Interviewer: The target is a sulfotransferase family 2 domain-containing protein from Ruegeria: MIGSKKKIVFVHIPKTGGSSVAWALRKEFDRPNPLQRSLKSLDKRTLNTGLYPKSKFQPLPVHAKATDYVQHLGDRYWAMHSLAFVRNPFDLQISLFSYIQQTDIHPLHNAIKDISFREFIIEYCGTECSPNCQSSYVLDPQDRCIVGTVGRLENLNADFRSFCSEIGVNATLDHENKSKRSRRIAEYYDPELTEMVINAFRPDFDLLGYSTDPHDLSYAQMKLAQHPRLQPHLSVV

The starting design is a 76-residue minibinder: MMTWEEAKKIARRIGKKYLNKKQRKEMEEIFDEDGGEGYDDVIEFLFKYVLKSDDAEADDDFDDVFDAFWEWKYNE

How does it sit?

Designer: All structures and binding effects here are computed, not measured. Binder helix 4 runs from the target's K15, R87 and R183, past S19, to F57 and V62. Helix 3 covers target W23, and helix 1 rests against target Q102 to I105.

Interviewer: What does R13→K/E37→K/D59→E do?

Designer: It badly underperforms the start in silico, with no reliable pose. Binder R13 originally hydrogen-bonds to target Q102, D59 to target H175, and E37 pairs with target K44. Reversing that charge could cause repulsion, but the swaps can't be separated.

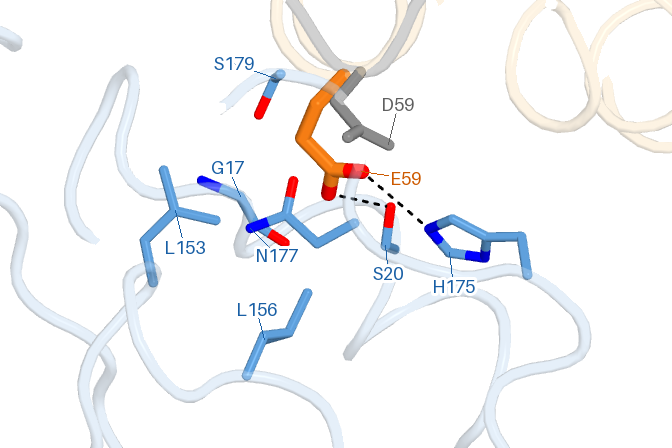
D59→E near target H175 and N177, with the old side chain gray, the new one orange and target residues blue. Throughout, dashed lines are the polar contacts of just the one model drawn; the text follows the consensus of the predictions, so the two can differ.

Interviewer: And G15→A/D67→M/K73→A?

Designer: Predicted binding is about unchanged, so the start stays. At binder position 67, hydrogen bonds to target H12 and S19 give way to packing against H12, V62 and H63. A73 removes a positive charge near target K40, while position 15 makes no lasting contact either way. Gains and losses may cancel.

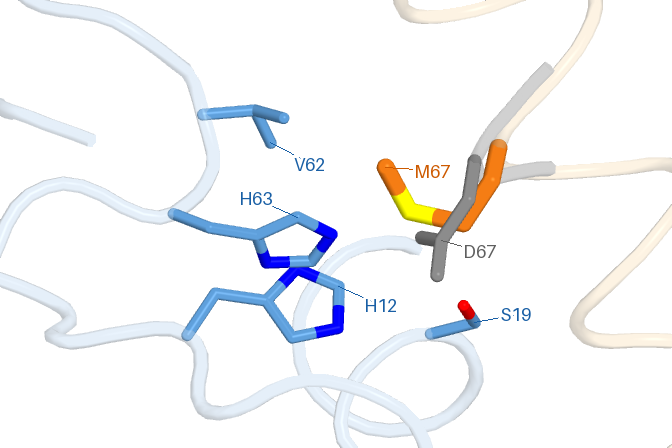
D67→M beside target H12, S19, V62 and H63.

Interviewer: What about R13→K/A56→E/Y74→L?

Designer: It is expected to hurt greatly, and its placement is uncertain. Lysine may not reproduce the arginine's hydrogen bonds to target Q102, and leucine replaces a ring lying against target L60 and P61. Binder A56 only grazes target R181 to begin with.

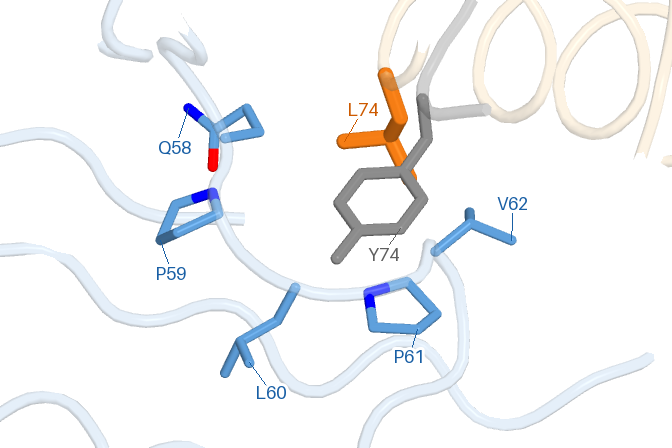
Y74→L near target L60 and P61.

Interviewer: How does K52→N/F66→I/Y74→K fare?

Designer: Predicted binding is far weaker, with no dependable pose. Binder K52 is peripheral, but F66 lies against target S19 and A22, where branched isoleucine may fit poorly. The ring at binder position 74 goes too.

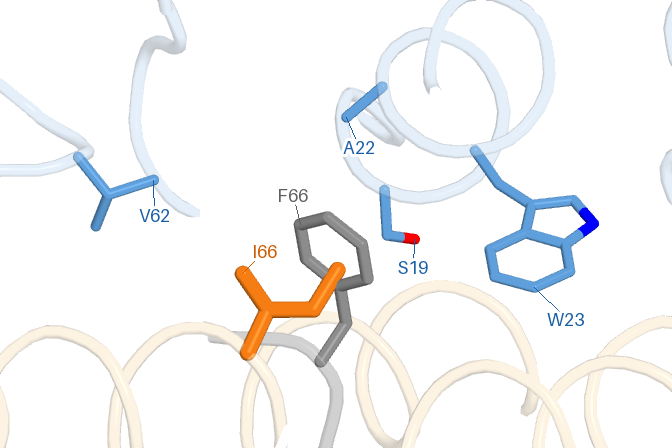
F66→I near target S19 and A22.

Interviewer: Next is D55→A/F62→E/Y74→G.

Designer: That is predicted to diminish binding sharply, leaving the pose unresolved. Binder D55 hardly reaches the target. Glutamate puts a charge where F62 meets target S19 and W23, and glycine removes the side chain at 74 and may loosen the helix.

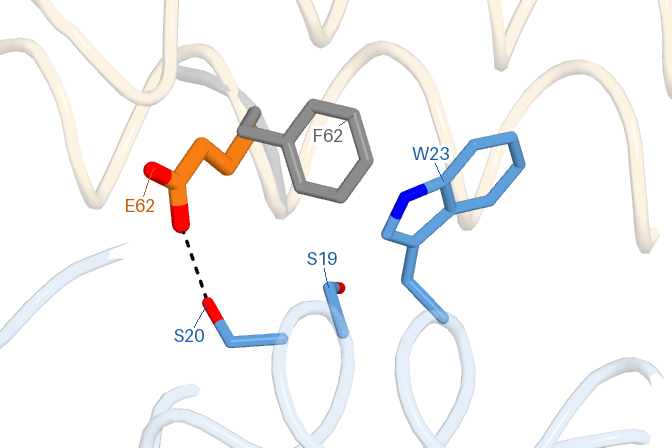
F62→E near target S19 and W23.

Interviewer: And A56→G/D63→Q/D64→G?

Designer: This design underperforms heavily in silico and has no convincing placement. Binder D63 hydrogen-bonds to the target's backbone at G17 and S19, and D64 forms a salt bridge with target K15. Removing both carboxylates plausibly weakens that polar anchor, and the glycines add flexibility.

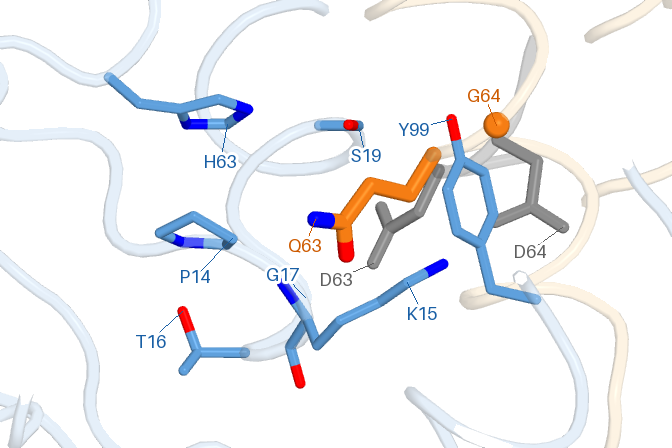
D63→Q/D64→G near target K15, G17 and S19.

Interviewer: What happens with E44→D/K52→R/Y74→H?

Designer: Predicted binding is much weaker, without a trustworthy pose. The swaps shorten an acid lying on target W23, alter a peripheral base and shrink the ring against target P61. These are modest changes, and the old contacts don't explain so large a drop.

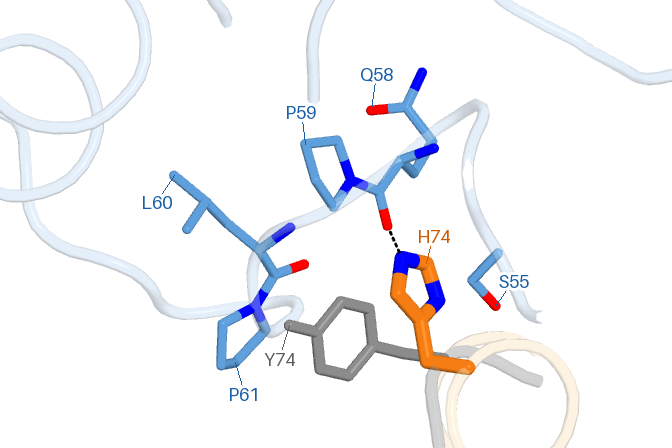
Y74→H near target L60 and P61.

Interviewer: How about M2→L/E6→D/E76→K, near the binder's ends?

Designer: It is expected to hurt severely, and no clear pose emerges. Binder M2 and E6 both touch target I105, which shorter replacements may miss. E76 makes a backbone hydrogen bond with target K54, where another lysine might be repelled.

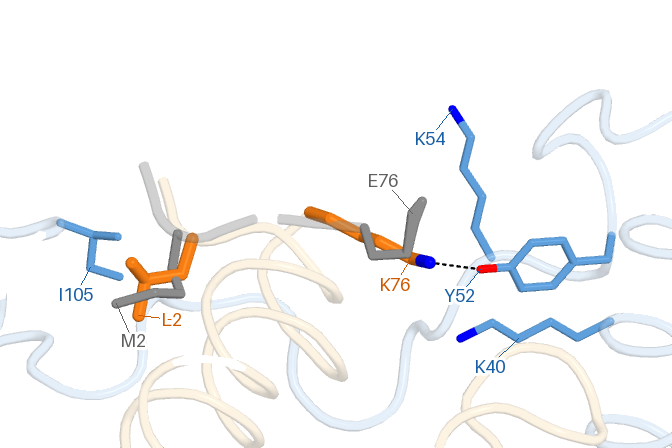
E76→K/M2→L with target K54 and I105.

Interviewer: What comes of D40→E/D59→L/E76→Q?

Designer: It outperforms the start in silico and becomes the best design so far. Binder D40 only brushes the target, whereas the longer E40 reaches a salt bridge with target R31. L59 packs against target H175 instead of hydrogen-bonding, and Q76 keeps little contact with target K54. The new charge pair may help, though no swap is tested alone.

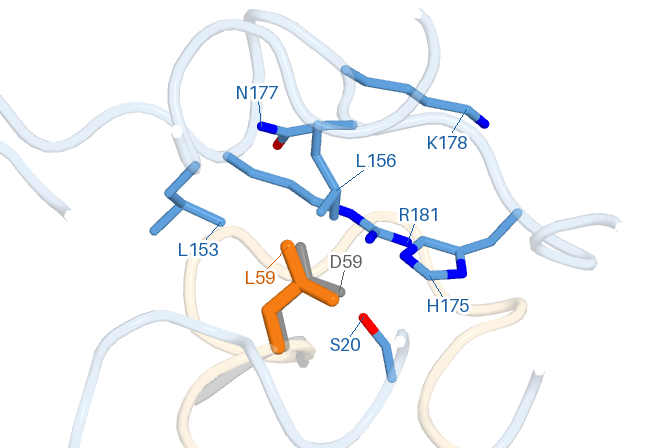
D59→L beside target L156 and H175.

Interviewer: Building on that, E44→D/A56→E/D67→M?

Designer: Predicted binding is far weaker, with the pose in doubt, so these swaps are dropped. Binder E44 touches target W23, A56 now sits against target R181, and D67 hydrogen-bonds to target S19 and H63. Since D67→M was tolerated earlier, suspicion falls on the other swaps or the combination.

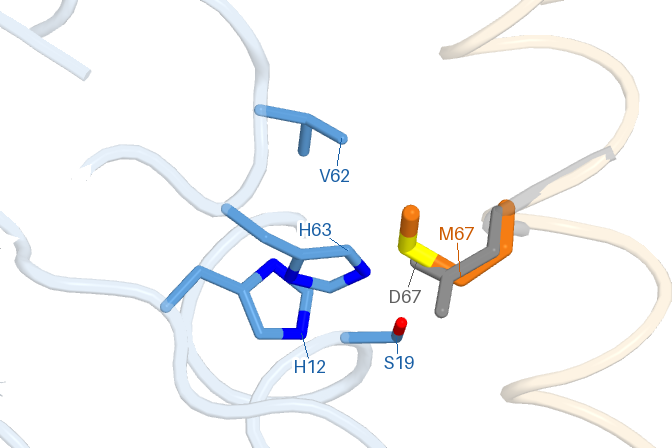
D67→M near target H12, S19 and H63.

Interviewer: And I10→M/R13→G/K73→R?

Designer: It underperforms the best design so far in silico. Binder M10 keeps the packing against target T103 and I105, but G13 gives up the hydrogen bonds to target Q102, and R73 leaves target F57. Losing the arginine at 13 is a plausible cause.

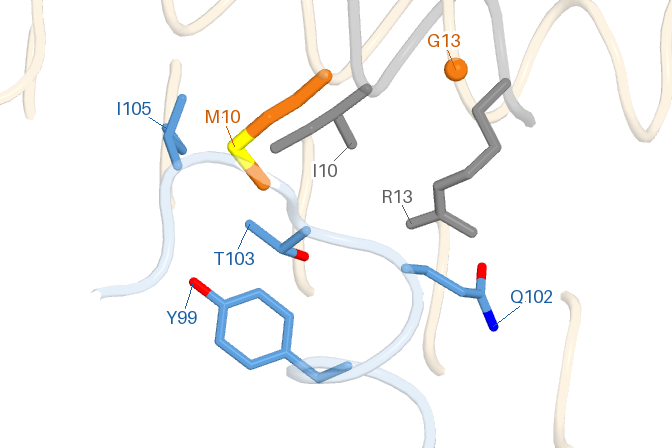
I10→M/R13→G near target Q102, T103 and I105.

Interviewer: What does E44→D/W70→M/Y74→E do?

Designer: It is predicted to boost binding, and all three swaps carry forward. Binder D44 stays on target W23 and adds a salt bridge with R26. M70 keeps target V62 from tryptophan's broader footprint. E74 still touches target P61 and gains a hydrogen bond to V62's backbone. So position 74 doesn't need a ring, at least alongside these swaps, and E44→D isn't harmful in every setting.

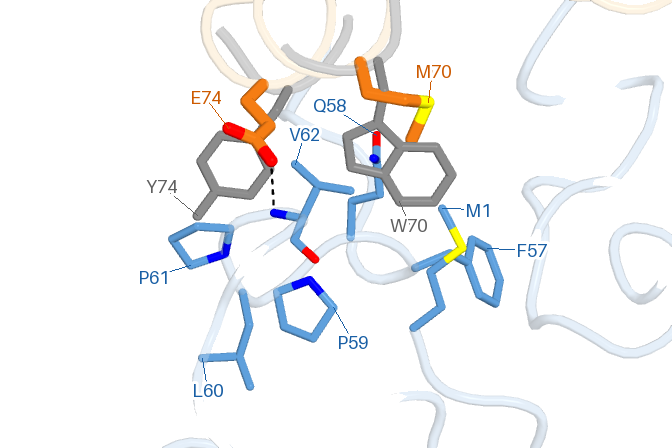
Y74→E/W70→M beside target Q58, P61 and V62.

Interviewer: Then F62→M alone?

Designer: Predicted binding is stronger, making this the best design so far. Binder F62 lies against target S19, S20 and W23, while M62 merely skims S19. Meanwhile, binder F47 gains contact with target S19, and D63 adds a hydrogen bond to target T16's backbone. The flexible, uncharged methionine may let its neighbors settle better.

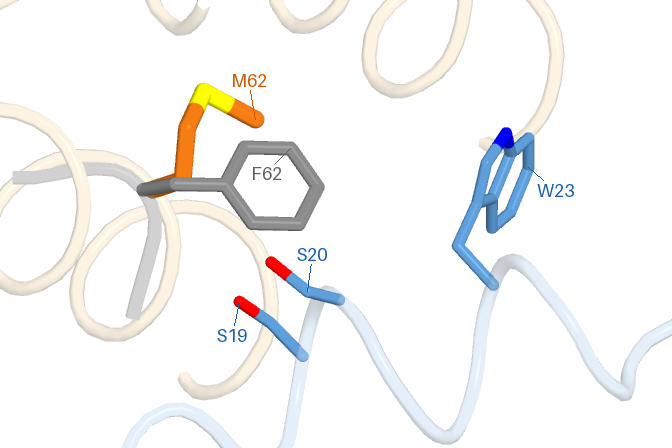
F62→M near target S19, S20 and W23.

Interviewer: And E71→Y?

Designer: It is expected to make little difference and isn't kept. Binder E71 scarcely meets target V62, whereas tyrosine packs against V62 and H63 and hydrogen-bonds to H63. But binder D67 loses its bond to target H12, which may offset the gain.

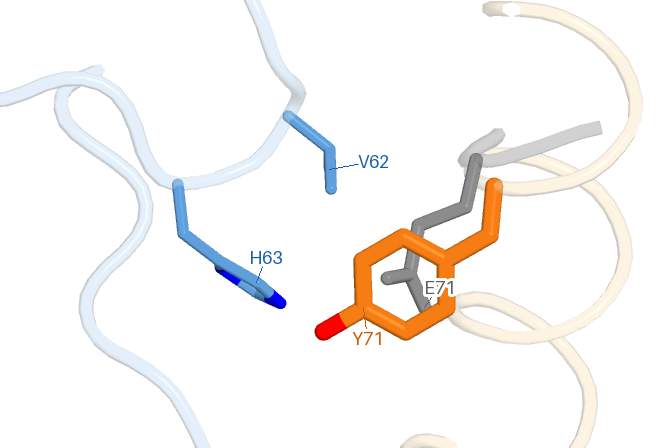
E71→Y beside target V62 and H63.

Interviewer: What about A56→E/F66→Y/D67→M?

Designer: It is predicted to diminish binding greatly. Binder Y66 loses contact with target M1, and M67 trades hydrogen bonds to target H12 and H63 for packing. Binder F47 also leaves target S19 and S20. E56 forms no salt bridge despite the nearby target R181 and R183. Every design containing A56→E does poorly, though it never appears alone.

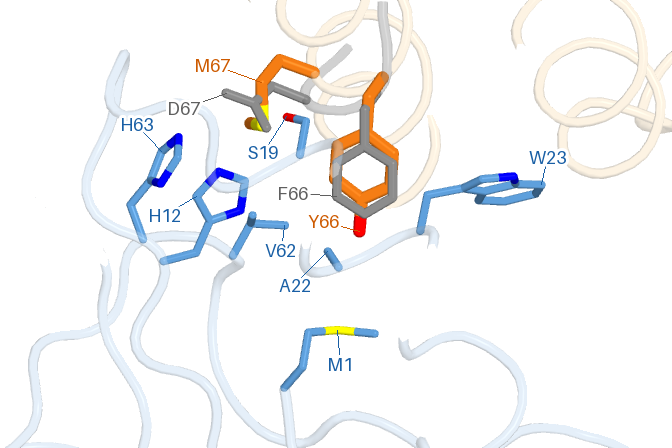
F66→Y/D67→M near target M1, H12, S19 and H63.

Interviewer: Which design is best overall?

Designer: The one carrying D40→E/E44→D/D59→L/F62→M/W70→M/Y74→E/E76→Q. It far outperforms the start in silico, with a confidently modelled interface.

Its sequence is: MMTWEEAKKIARRIGKKYLNKKQRKEMEEIFDEDGGEGYEDVIDFLFKYVLKSDDAEALDDMDDVFDAFMEWKENQ

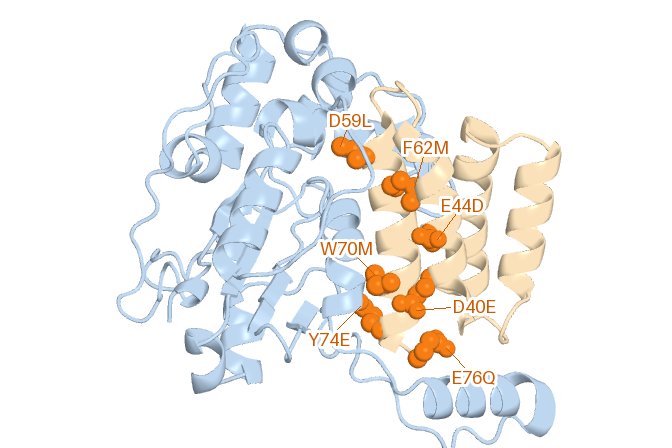
The final complex, with the target pale blue, the binder pale orange and side chains that differ from the start as orange spheres.

Interviewer: So what does this target want from a binder?

Designer: The predictions favor acids facing its basic and polar sites. Binder D60 meets target R87 and R183, D64 meets K15, and D63 binds the backbone from T16 to S19. Binder E37 pairs with target K44, E40 with R31 and R37, and D44 with R26, while E74 bonds to V62's backbone.

They also favor hydrophobic side chains between these anchors: binder I43 and F47 on target W23, F66 on A22, M70 on V62, and M2 and I10 on I105. Binder R13 supplies hydrogen bonds to target Q102. At binder position 62, methionine beats phenylalanine, the only gain traced to a single swap.

On the weaker evidence of combined swaps, the predictions discourage replacing binder R13 or F66, removing the acids at 63 and 64, putting lysine at 37 or 76, and putting glutamate at 56 or 62.